# Designing a minibinder for a Chryseobacterium FkbM protein

The target is a methyltransferase FkbM domain-containing protein from Chryseobacterium.

Target sequence: MKIDVEGYEAVVILGNKEIILKNRPVIFSEYDRQWISEEGSYTPDDLFNFFNDNKFEIYSRVHNKVIQKSDFPNVFQDNWIIKPINVELN

Starting binder: SPIERAIRAISSLFYFFLSLVASILKKGKEDGDEEETIRLIGIALNNFLEVVGLIIERAIRELSQ

Backbone model:
Amino acid sequence: MKIDVEGYEAVVILGNKEIILKNRPVIFSEYDRQWISEEGSYTPDDLFNFFNDNKFEIYSRVHNKVIQKSDFPNVFQDNWIIKPINVELN
Amino acid sequence: SPIERAIRAISSLFYFFLSLVASILKKGKEDGDEEETIRLIGIALNNFLEVVGLIIERAIRELSQ
Repeated sequence: MKIDVEGYEAVVILGNKEIILKNRPVIFSEYDRQWISEEGSYTPDDLFNFFNDNKFEIYSRVHNKVIQKSDFPNVFQDNWIIKPINVELN
Repeated sequence: SPIERAIRAISSLFYFFLSLVASILKKGKEDGDEEETIRLIGIALNNFLEVVGLIIERAIRELSQ
């Protein structure tokens, strides 16, 4: 799923929490700290913590790595590849 | 322009909404739970309409500058 809605990414993602947690999709999302903050419905931290706390990993295209909580203060504008951390044996 | 940005944002949002509904329908078929499927589509639709409203409201404010 791709999300590029010019600063409303947090409203879209967090408004559909239940579906995302149930279906555990791969998400490609734009991220802009200032734009999300200016919209004000949610903080950038609300968005990051949702994924970090619910067994998703966030790959940062700008930083070329999976970002951790300690990295997030330095993430300003980015493109995220968000993947579920699923360890299911088959 | 504010109008062009709003159209692009709404178009991207609509594509995401369609993808989300498709995902909900697929999962609902697998689980055999029609009531849950309808409820989740309702959540997705309400969120879609809310964000469309926010995008339009922002475009109107930008035009008034």

All structures and binding effects described here are computed, and none has been tested by experiment.

## The middle of the interface and the backbone at target Asp4

Binder Lys27, in helix 1, rests against target Asn23. Binder Asn47, in helix 2, lies against target Gly15 and Asn16 and hydrogen-bonds to Asn16 and the backbone of Val11. Would Lys27 to Asn with Asn47 to Ile strengthen the binder's grip?

No, the predicted grip weakens, and the starting design stays. Asn27 hydrogen-bonds to target Asn23, but Ile47 touches only target Gly15, and binder Glu36 loses its salt bridge to target Lys22. Isoleucine's inability to form side-chain hydrogen bonds is a plausible cause, though either mutation could contribute.

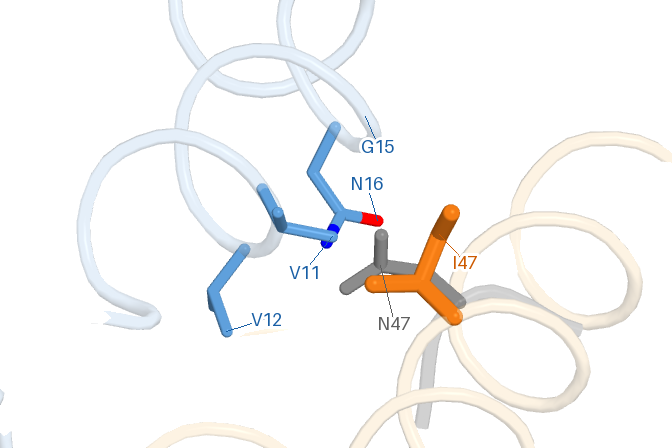
Asn47 to Ile, with the old side chain in gray, the new one in orange, and target Val11, Val12, Gly15 and Asn16 in blue. Throughout, dashed lines are the polar contacts of just the one model drawn; a bond that most other predictions lack is treated as absent in the text.

Binder Leu40, in helix 2, sits against target Glu18 and Ile19. Is Leu40 to Phe, together with the hydrogen-bonding Asn47 to Glu, an upgrade on the starting design?

No, it is a predicted downgrade, and both are dropped. Phe40 additionally reaches target Lys22, while Glu47 stays against target Gly15 and Asn16 without the hydrogen bonds. This step alone cannot separate their effects.

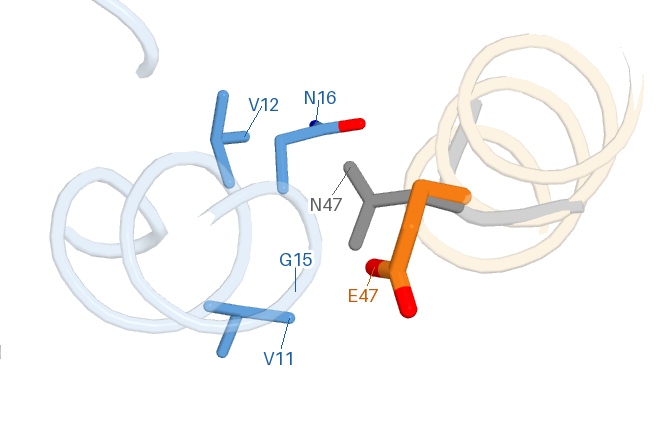
Asn47 to Glu beside target Val11, Val12, Gly15 and Asn16.

True or false: Asn47 to Glu alone, at the position bonded to target Val11 and Asn16, strengthens binding.

False; modeled binding gets weaker, so Asn47 stays. The hydrogen bonds vanish while the other contacts persist. The likely reason is that asparagine's amide can donate a hydrogen bond to a backbone carbonyl, which glutamate's carboxylate cannot.

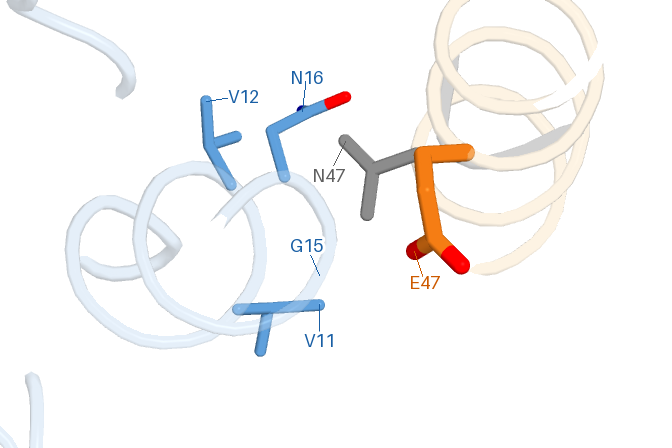
Asn47 to Glu, with target Val11, Val12, Gly15 and Asn16.

Binder Ser12, in helix 1, hydrogen-bonds to the backbone of target Asp4. Which way does affinity move with Ser12 to Asn?

Upward, by prediction, and this becomes the best design so far. Asn12 bonds to the same residue's backbone, so the contacts alone do not explain the gain. Its longer side chain may reach with better geometry.

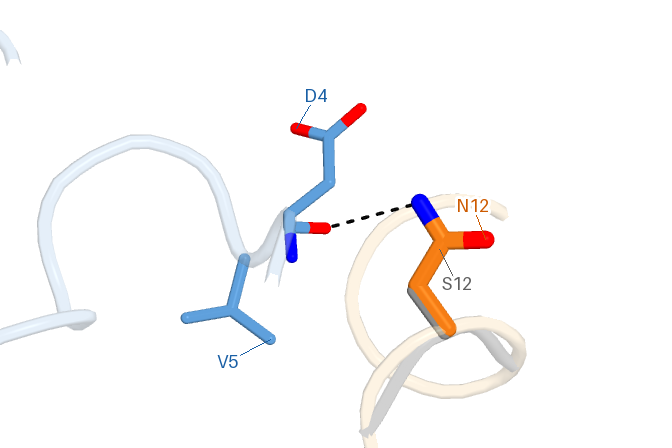
Ser12 to Asn beside target Asp4 and Val5.

With Asn12 in place, would Asn47 to Glu, again replacing the partner of target Val11 and Asn16, tighten the grip?

No, the computed grip weakens, and Asn47 is retained. Glu47 again lacks the hydrogen bonds, and binder Val51 loses contact with target Val11. The preference for asparagine appears to hold in both backgrounds.

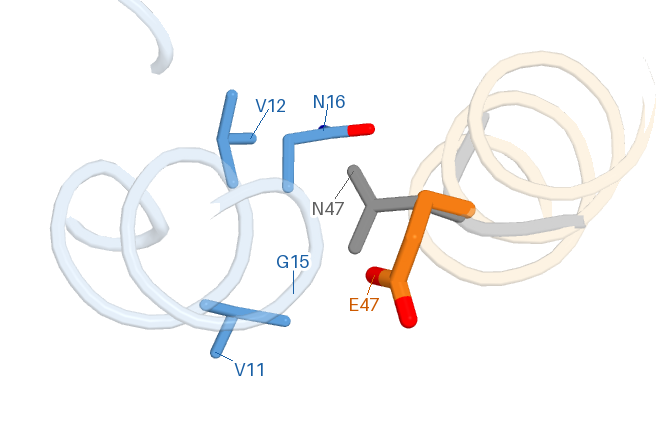
Asn47 to Glu facing target Val11, Val12, Gly15 and Asn16.

## Around target Glu6, Tyr8 and Val11

In the best design so far, Arg8 of helix 1 forms a salt bridge with target Glu6. Is Arg8 to Met an upgrade?

No, it is predicted to be a sideways move and is not kept. Met8 has no lasting contact with the target, while binder Leu40 picks up target Lys22. The salt bridge seems to contribute little, as is common for charge pairs exposed to water.

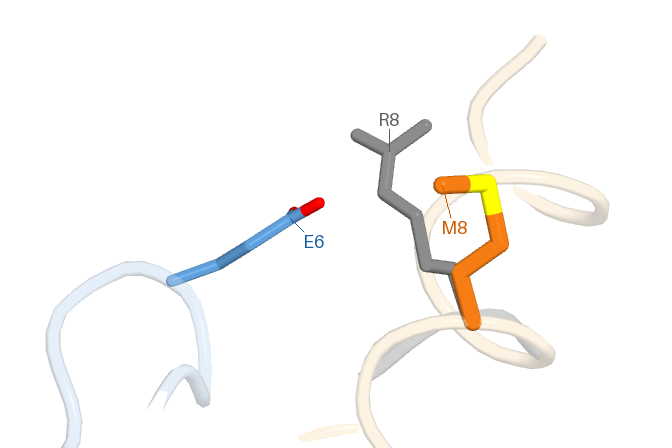
Arg8 to Met near target Glu6.

Binder Glu50, in helix 2, only grazes target Val11. True or false: Glu50 to Lys strengthens binding.

False; predicted binding is essentially unchanged, and Glu50 stays. Lys50 makes the same faint contact, so this position is probably too peripheral for a charge reversal to matter.

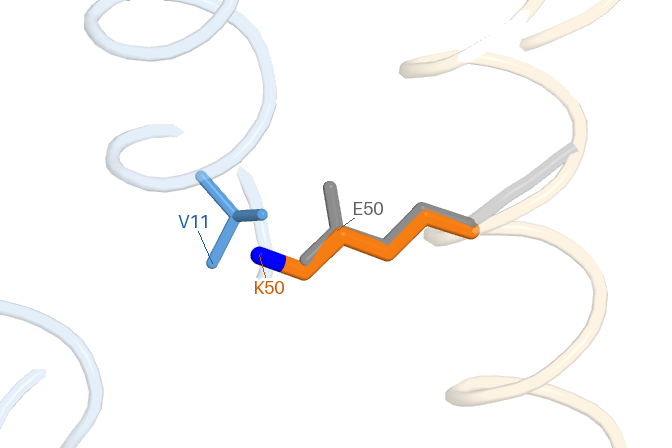
Glu50 to Lys near target Val11.

Which way does affinity move with Arg8 to Tyr, another replacement of the binder arginine paired with target Glu6?

Computed affinity stays about level, and Arg8 remains. The new tyrosine hydrogen-bonds to target Asp4 and leans on Glu6, while binder Ala9 loses its contact with that glutamate. The gains and losses may cancel, or may all be small.

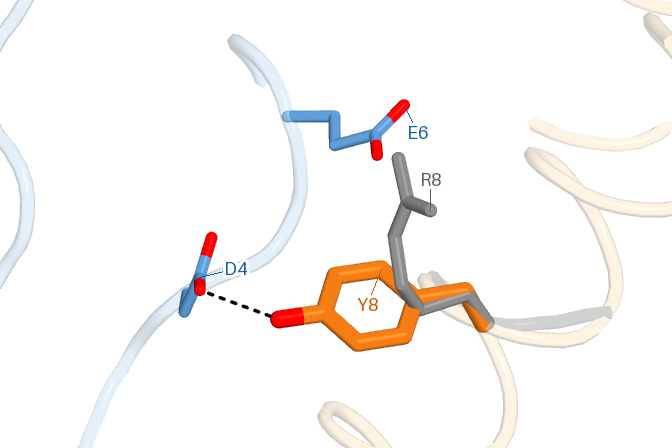
Binder Arg8 to Tyr beside target Asp4 and Glu6.

Binder Arg5, early in helix 1, just brushes target Glu6. Would Arg5 to Gln strengthen the grip?

No, modeled binding stays roughly where it was, and the mutation is set aside. Gln5 brushes the same residue, suggesting that the positive charge does little in this design.

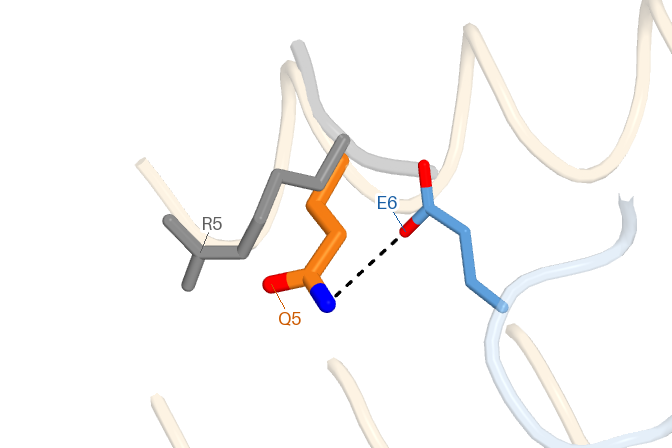
Arg5 to Gln near target Glu6.

Binder Asp31, in helix 1, now hardly reaches target Lys22. Binder Leu54, in helix 2, lies against target Tyr8 and hydrogen-bonds to it through its own backbone. Is Asp31 to Glu with Leu54 to Ala an upgrade?

No, the prediction is about even, and neither is kept. Glu31 forms a salt bridge with target Lys22 as binder Glu36 loses its own, which looks like a simple exchange of partners. Ala54 keeps both kinds of contact with target Tyr8 despite its smaller size.

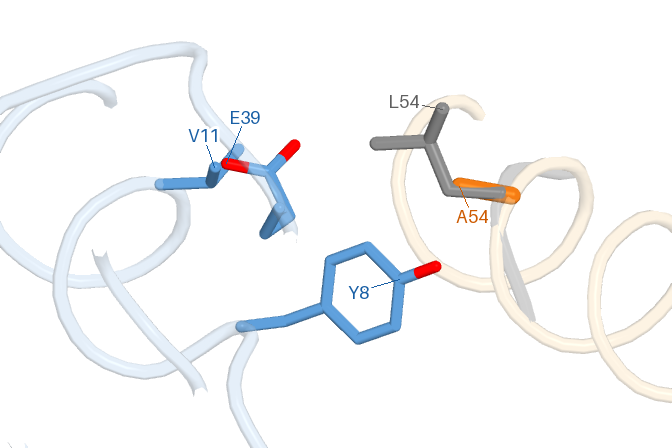
Leu54 to Ala beside target Tyr8, Val11 and Glu39.

## The target's helix at Glu18 to Lys22 and its loop at Val5 to Tyr8

Binder Ala9, in helix 1, touches target Glu6, and binder Leu40 rests on target Glu18 and Ile19. True or false: Ala9 to Thr with Leu40 to Phe strengthens binding.

True, predicted binding improves, and both mutations join Asn12 in the best design so far. Thr9 settles against target Val5, and Phe40 spans target Glu18, Ile19 and Lys22. Binder Ile43 now meets target Ile19, binder Arg5 forms a salt bridge with target Glu6, and binder Glu36 no longer sits close to the like-charged target Glu18, though binder Asn47 loses touch with target Gly15. Fuller nonpolar packing may explain the gain, but neither mutation can take the credit alone.

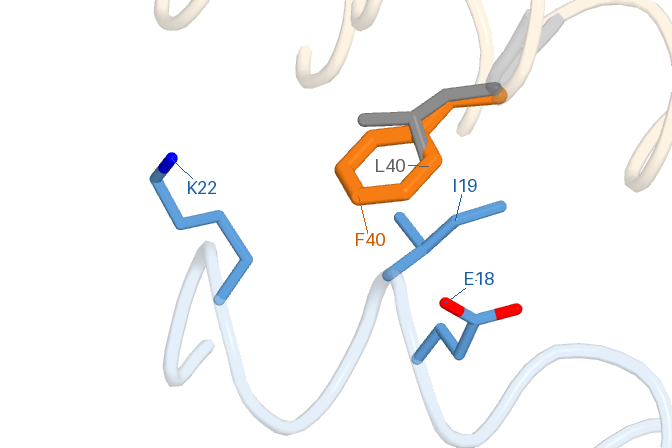
Leu40 to Phe beside target Glu18, Ile19 and Lys22.

In this new design, binder Arg8 only skims target Glu6. Which way does affinity move with Arg8 to His?

Essentially nowhere, by prediction, so Arg8 stays. His8 finds no steady partner, further evidence that this position bears little of the load.

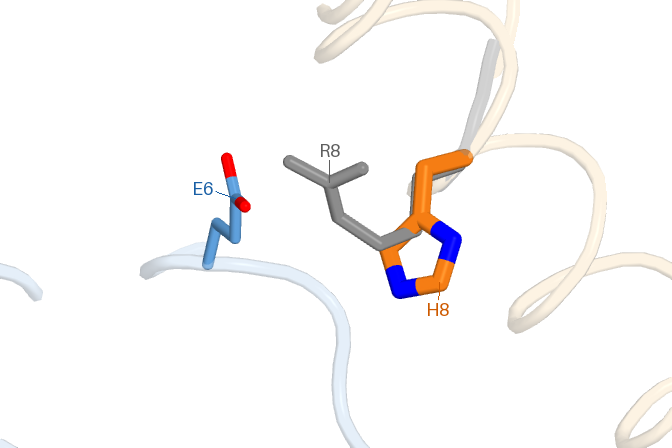
Arg8 to His near target Glu6.

Would Leu54 to His, putting a polar ring where the binder's leucine meets target Tyr8, strengthen the grip?

No, expected binding is much the same, and Leu54 remains. His54 preserves the packing and the backbone hydrogen bond, a bond that presumably depends little on the side chain.

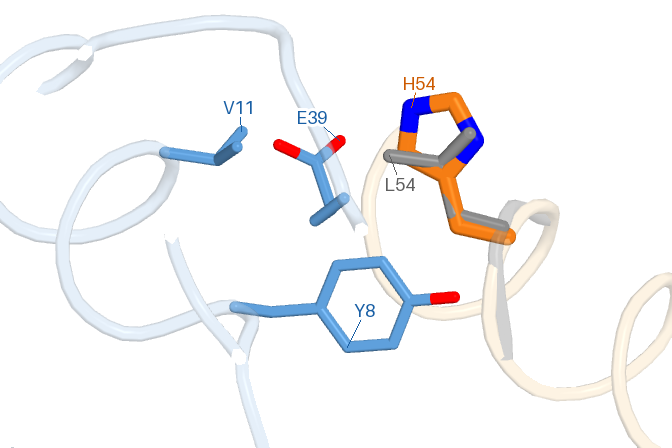
Leu54 to His beside target Tyr8, Val11 and Glu39.

Binder Glu36, in helix 2, forms a salt bridge with target Lys22, and a turn away Phe40 covers target Glu18, Ile19 and Lys22. Is Glu36 to Asp with Phe40 to Trp an upgrade?

No, it is a large predicted downgrade and is discarded. Asp36 makes no stable contact, and Trp40 keeps target Ile19 and Lys22 but loses Glu18. Aspartate may be too short and tryptophan too bulky, though their shares of the loss are unknown.

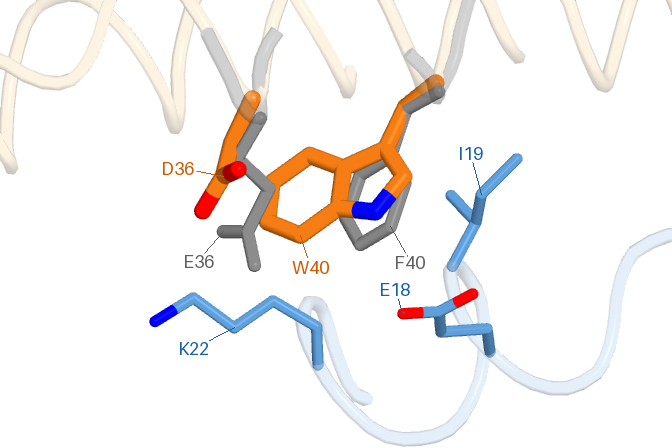
Phe40 to Trp and Glu36 to Asp beside target Glu18, Ile19 and Lys22.

Binder Ile24, in helix 1, presses on target Ile19, while Ala44, in helix 2, lightly touches target Asn16 and Ile19. True or false: Ile24 to Leu with Ala44 to Pro strengthens binding.

False; modeled binding gets far weaker, and both are dropped. Each new residue contacts target Ile19, but salt bridges disappear from binder Asp31 and Glu36 to target Lys22, and from binder Arg39 to target Glu18. Proline lacks the backbone NH that a helix needs, so it may distort helix 2, although a contribution from Leu24 cannot be excluded.

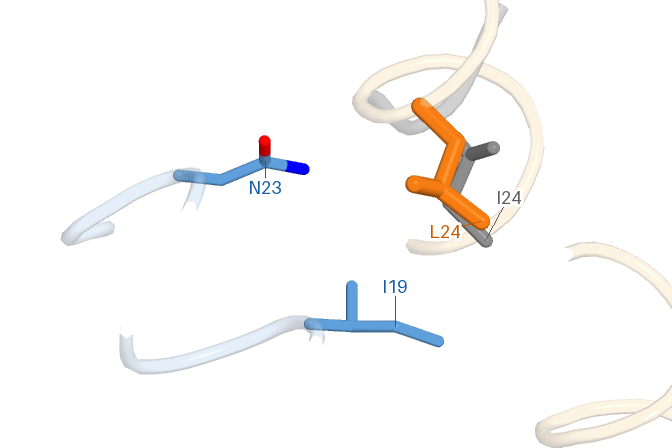
Ile24 to Leu beside target Ile19 and Asn23.

Binder Arg8 still grazes target Glu6, and binder Leu54 still adjoins target Tyr8. Which way does affinity move with Arg8 to Lys and Leu54 to Ser?

Predicted affinity stays roughly put, and neither is carried forward. Lys8 holds no steady contact, while Ser54 retains the packing and backbone bond to target Tyr8. Both positions again appear tolerant.

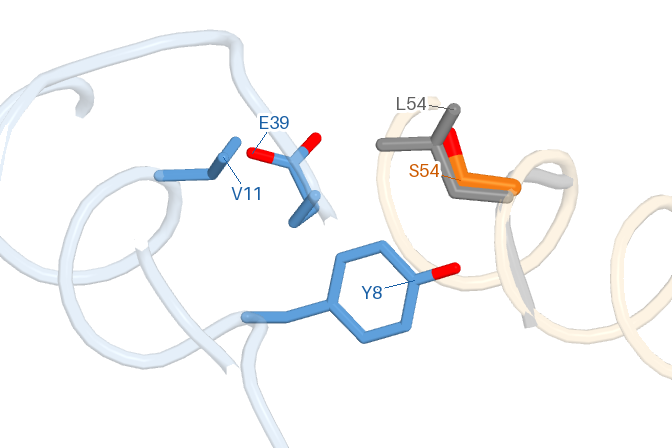
Leu54 to Ser beside target Tyr8, Val11 and Glu39.

Binder Thr9 rests on target Val5, and binder Phe40 on target Glu18, Ile19 and Lys22. Would Thr9 to Lys with Phe40 to Leu strengthen the grip?

No, the computed grip weakens, so Thr9 and Phe40 stay. Lys9 shifts to target Glu6, which loses its salt bridges with binder Arg5 and Arg58 and its backbone hydrogen bond with the latter. Leu40 falls short of target Lys22, and binder Glu36 again lies near target Glu18. Lysine may displace the arginines while leucine covers less surface, but this step cannot apportion the loss.

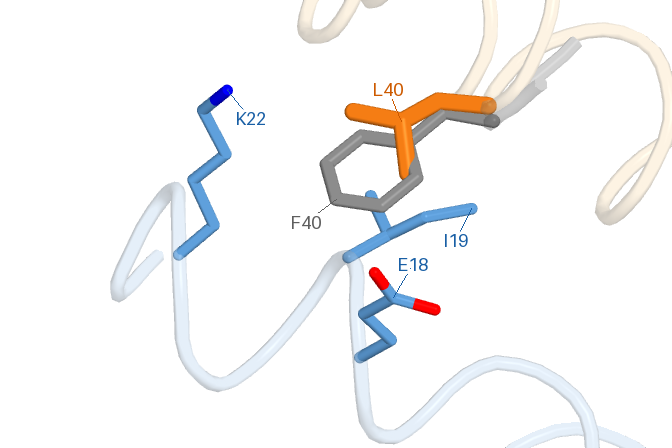
Phe40 to Leu beside target Glu18, Ile19 and Lys22.

Binder Leu20, in helix 1, nestles among target Met1, Asn16 and Ile19. Binder Arg58, in helix 2, lies against target Tyr8 and holds target Glu6 by a salt bridge and a hydrogen bond to its backbone. Is Leu20 to Phe with Arg58 to Ile an upgrade?

No, it is a steep predicted downgrade, and neither is kept. Phe20 adds contact with target Ile20, but Ile58 gives up target Glu6 and scarcely reaches Tyr8. Hydrogen bonds from binder Ser23 to target Asn23 and from binder Leu54 to target Tyr8 also go. The cause could be the missing arginine, crowding by the new ring, or both.

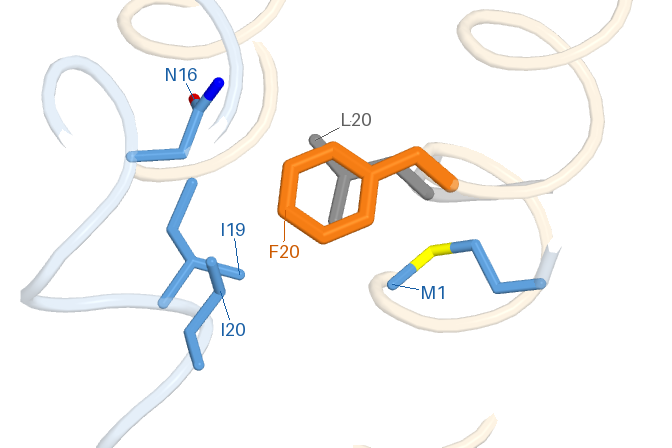
Binder Leu20 to Phe beside target Met1, Asn16, Ile19 and Ile20.

## The whole interface

The best design overall carries Ala9 to Thr, Ser12 to Asn and Leu40 to Phe. It is predicted to bind better than the start, and its interface is modeled with confidence.

Final binder: SPIERAIRTISNLFYFFLSLVASILKKGKEDGDEEETIRFIGIALNNFLEVVGLIIERAIRELSQ

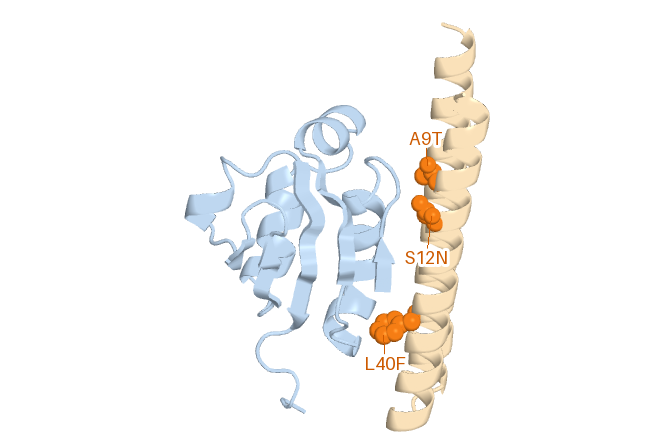
The final complex, with the target in pale blue, the binder in pale orange, and side chains that differ from the start as orange spheres.

The predictions favor a nonpolar core with well-placed polar anchors. Binder Leu13, Phe16, Leu20, Ile24, Ile43, Val51 and Ile55 cover target Met1, Ile3, Val5, Tyr8, Val11, Val12 and Ile19, though none is tested by a single mutation. The clearest preferences are for asparagine at binder position 47, bonded to target Asn16 and the Val11 backbone, and for asparagine over serine at 12, bonded to the backbone of target Asp4. Threonine at 9 and phenylalanine at 40 are favored as a pair.

Around this core, the favored design matches charges: binder Asp31 and Glu36 meet target Lys22, binder Arg39 meets target Glu18, and binder Arg5 and Arg58 meet target Glu6. Binder positions 5, 8, 50 and 54 accept the substitutions tried with little predicted effect.

The predictions argue most directly against giving up the hydrogen bonds of Asn47. They also disfavor four binder combinations, each judged only as a pair: Lys9 with Leu40 and, more strongly, Asp36 with Trp40, Leu24 with a mid-helix Pro44, and Phe20 with Ile58.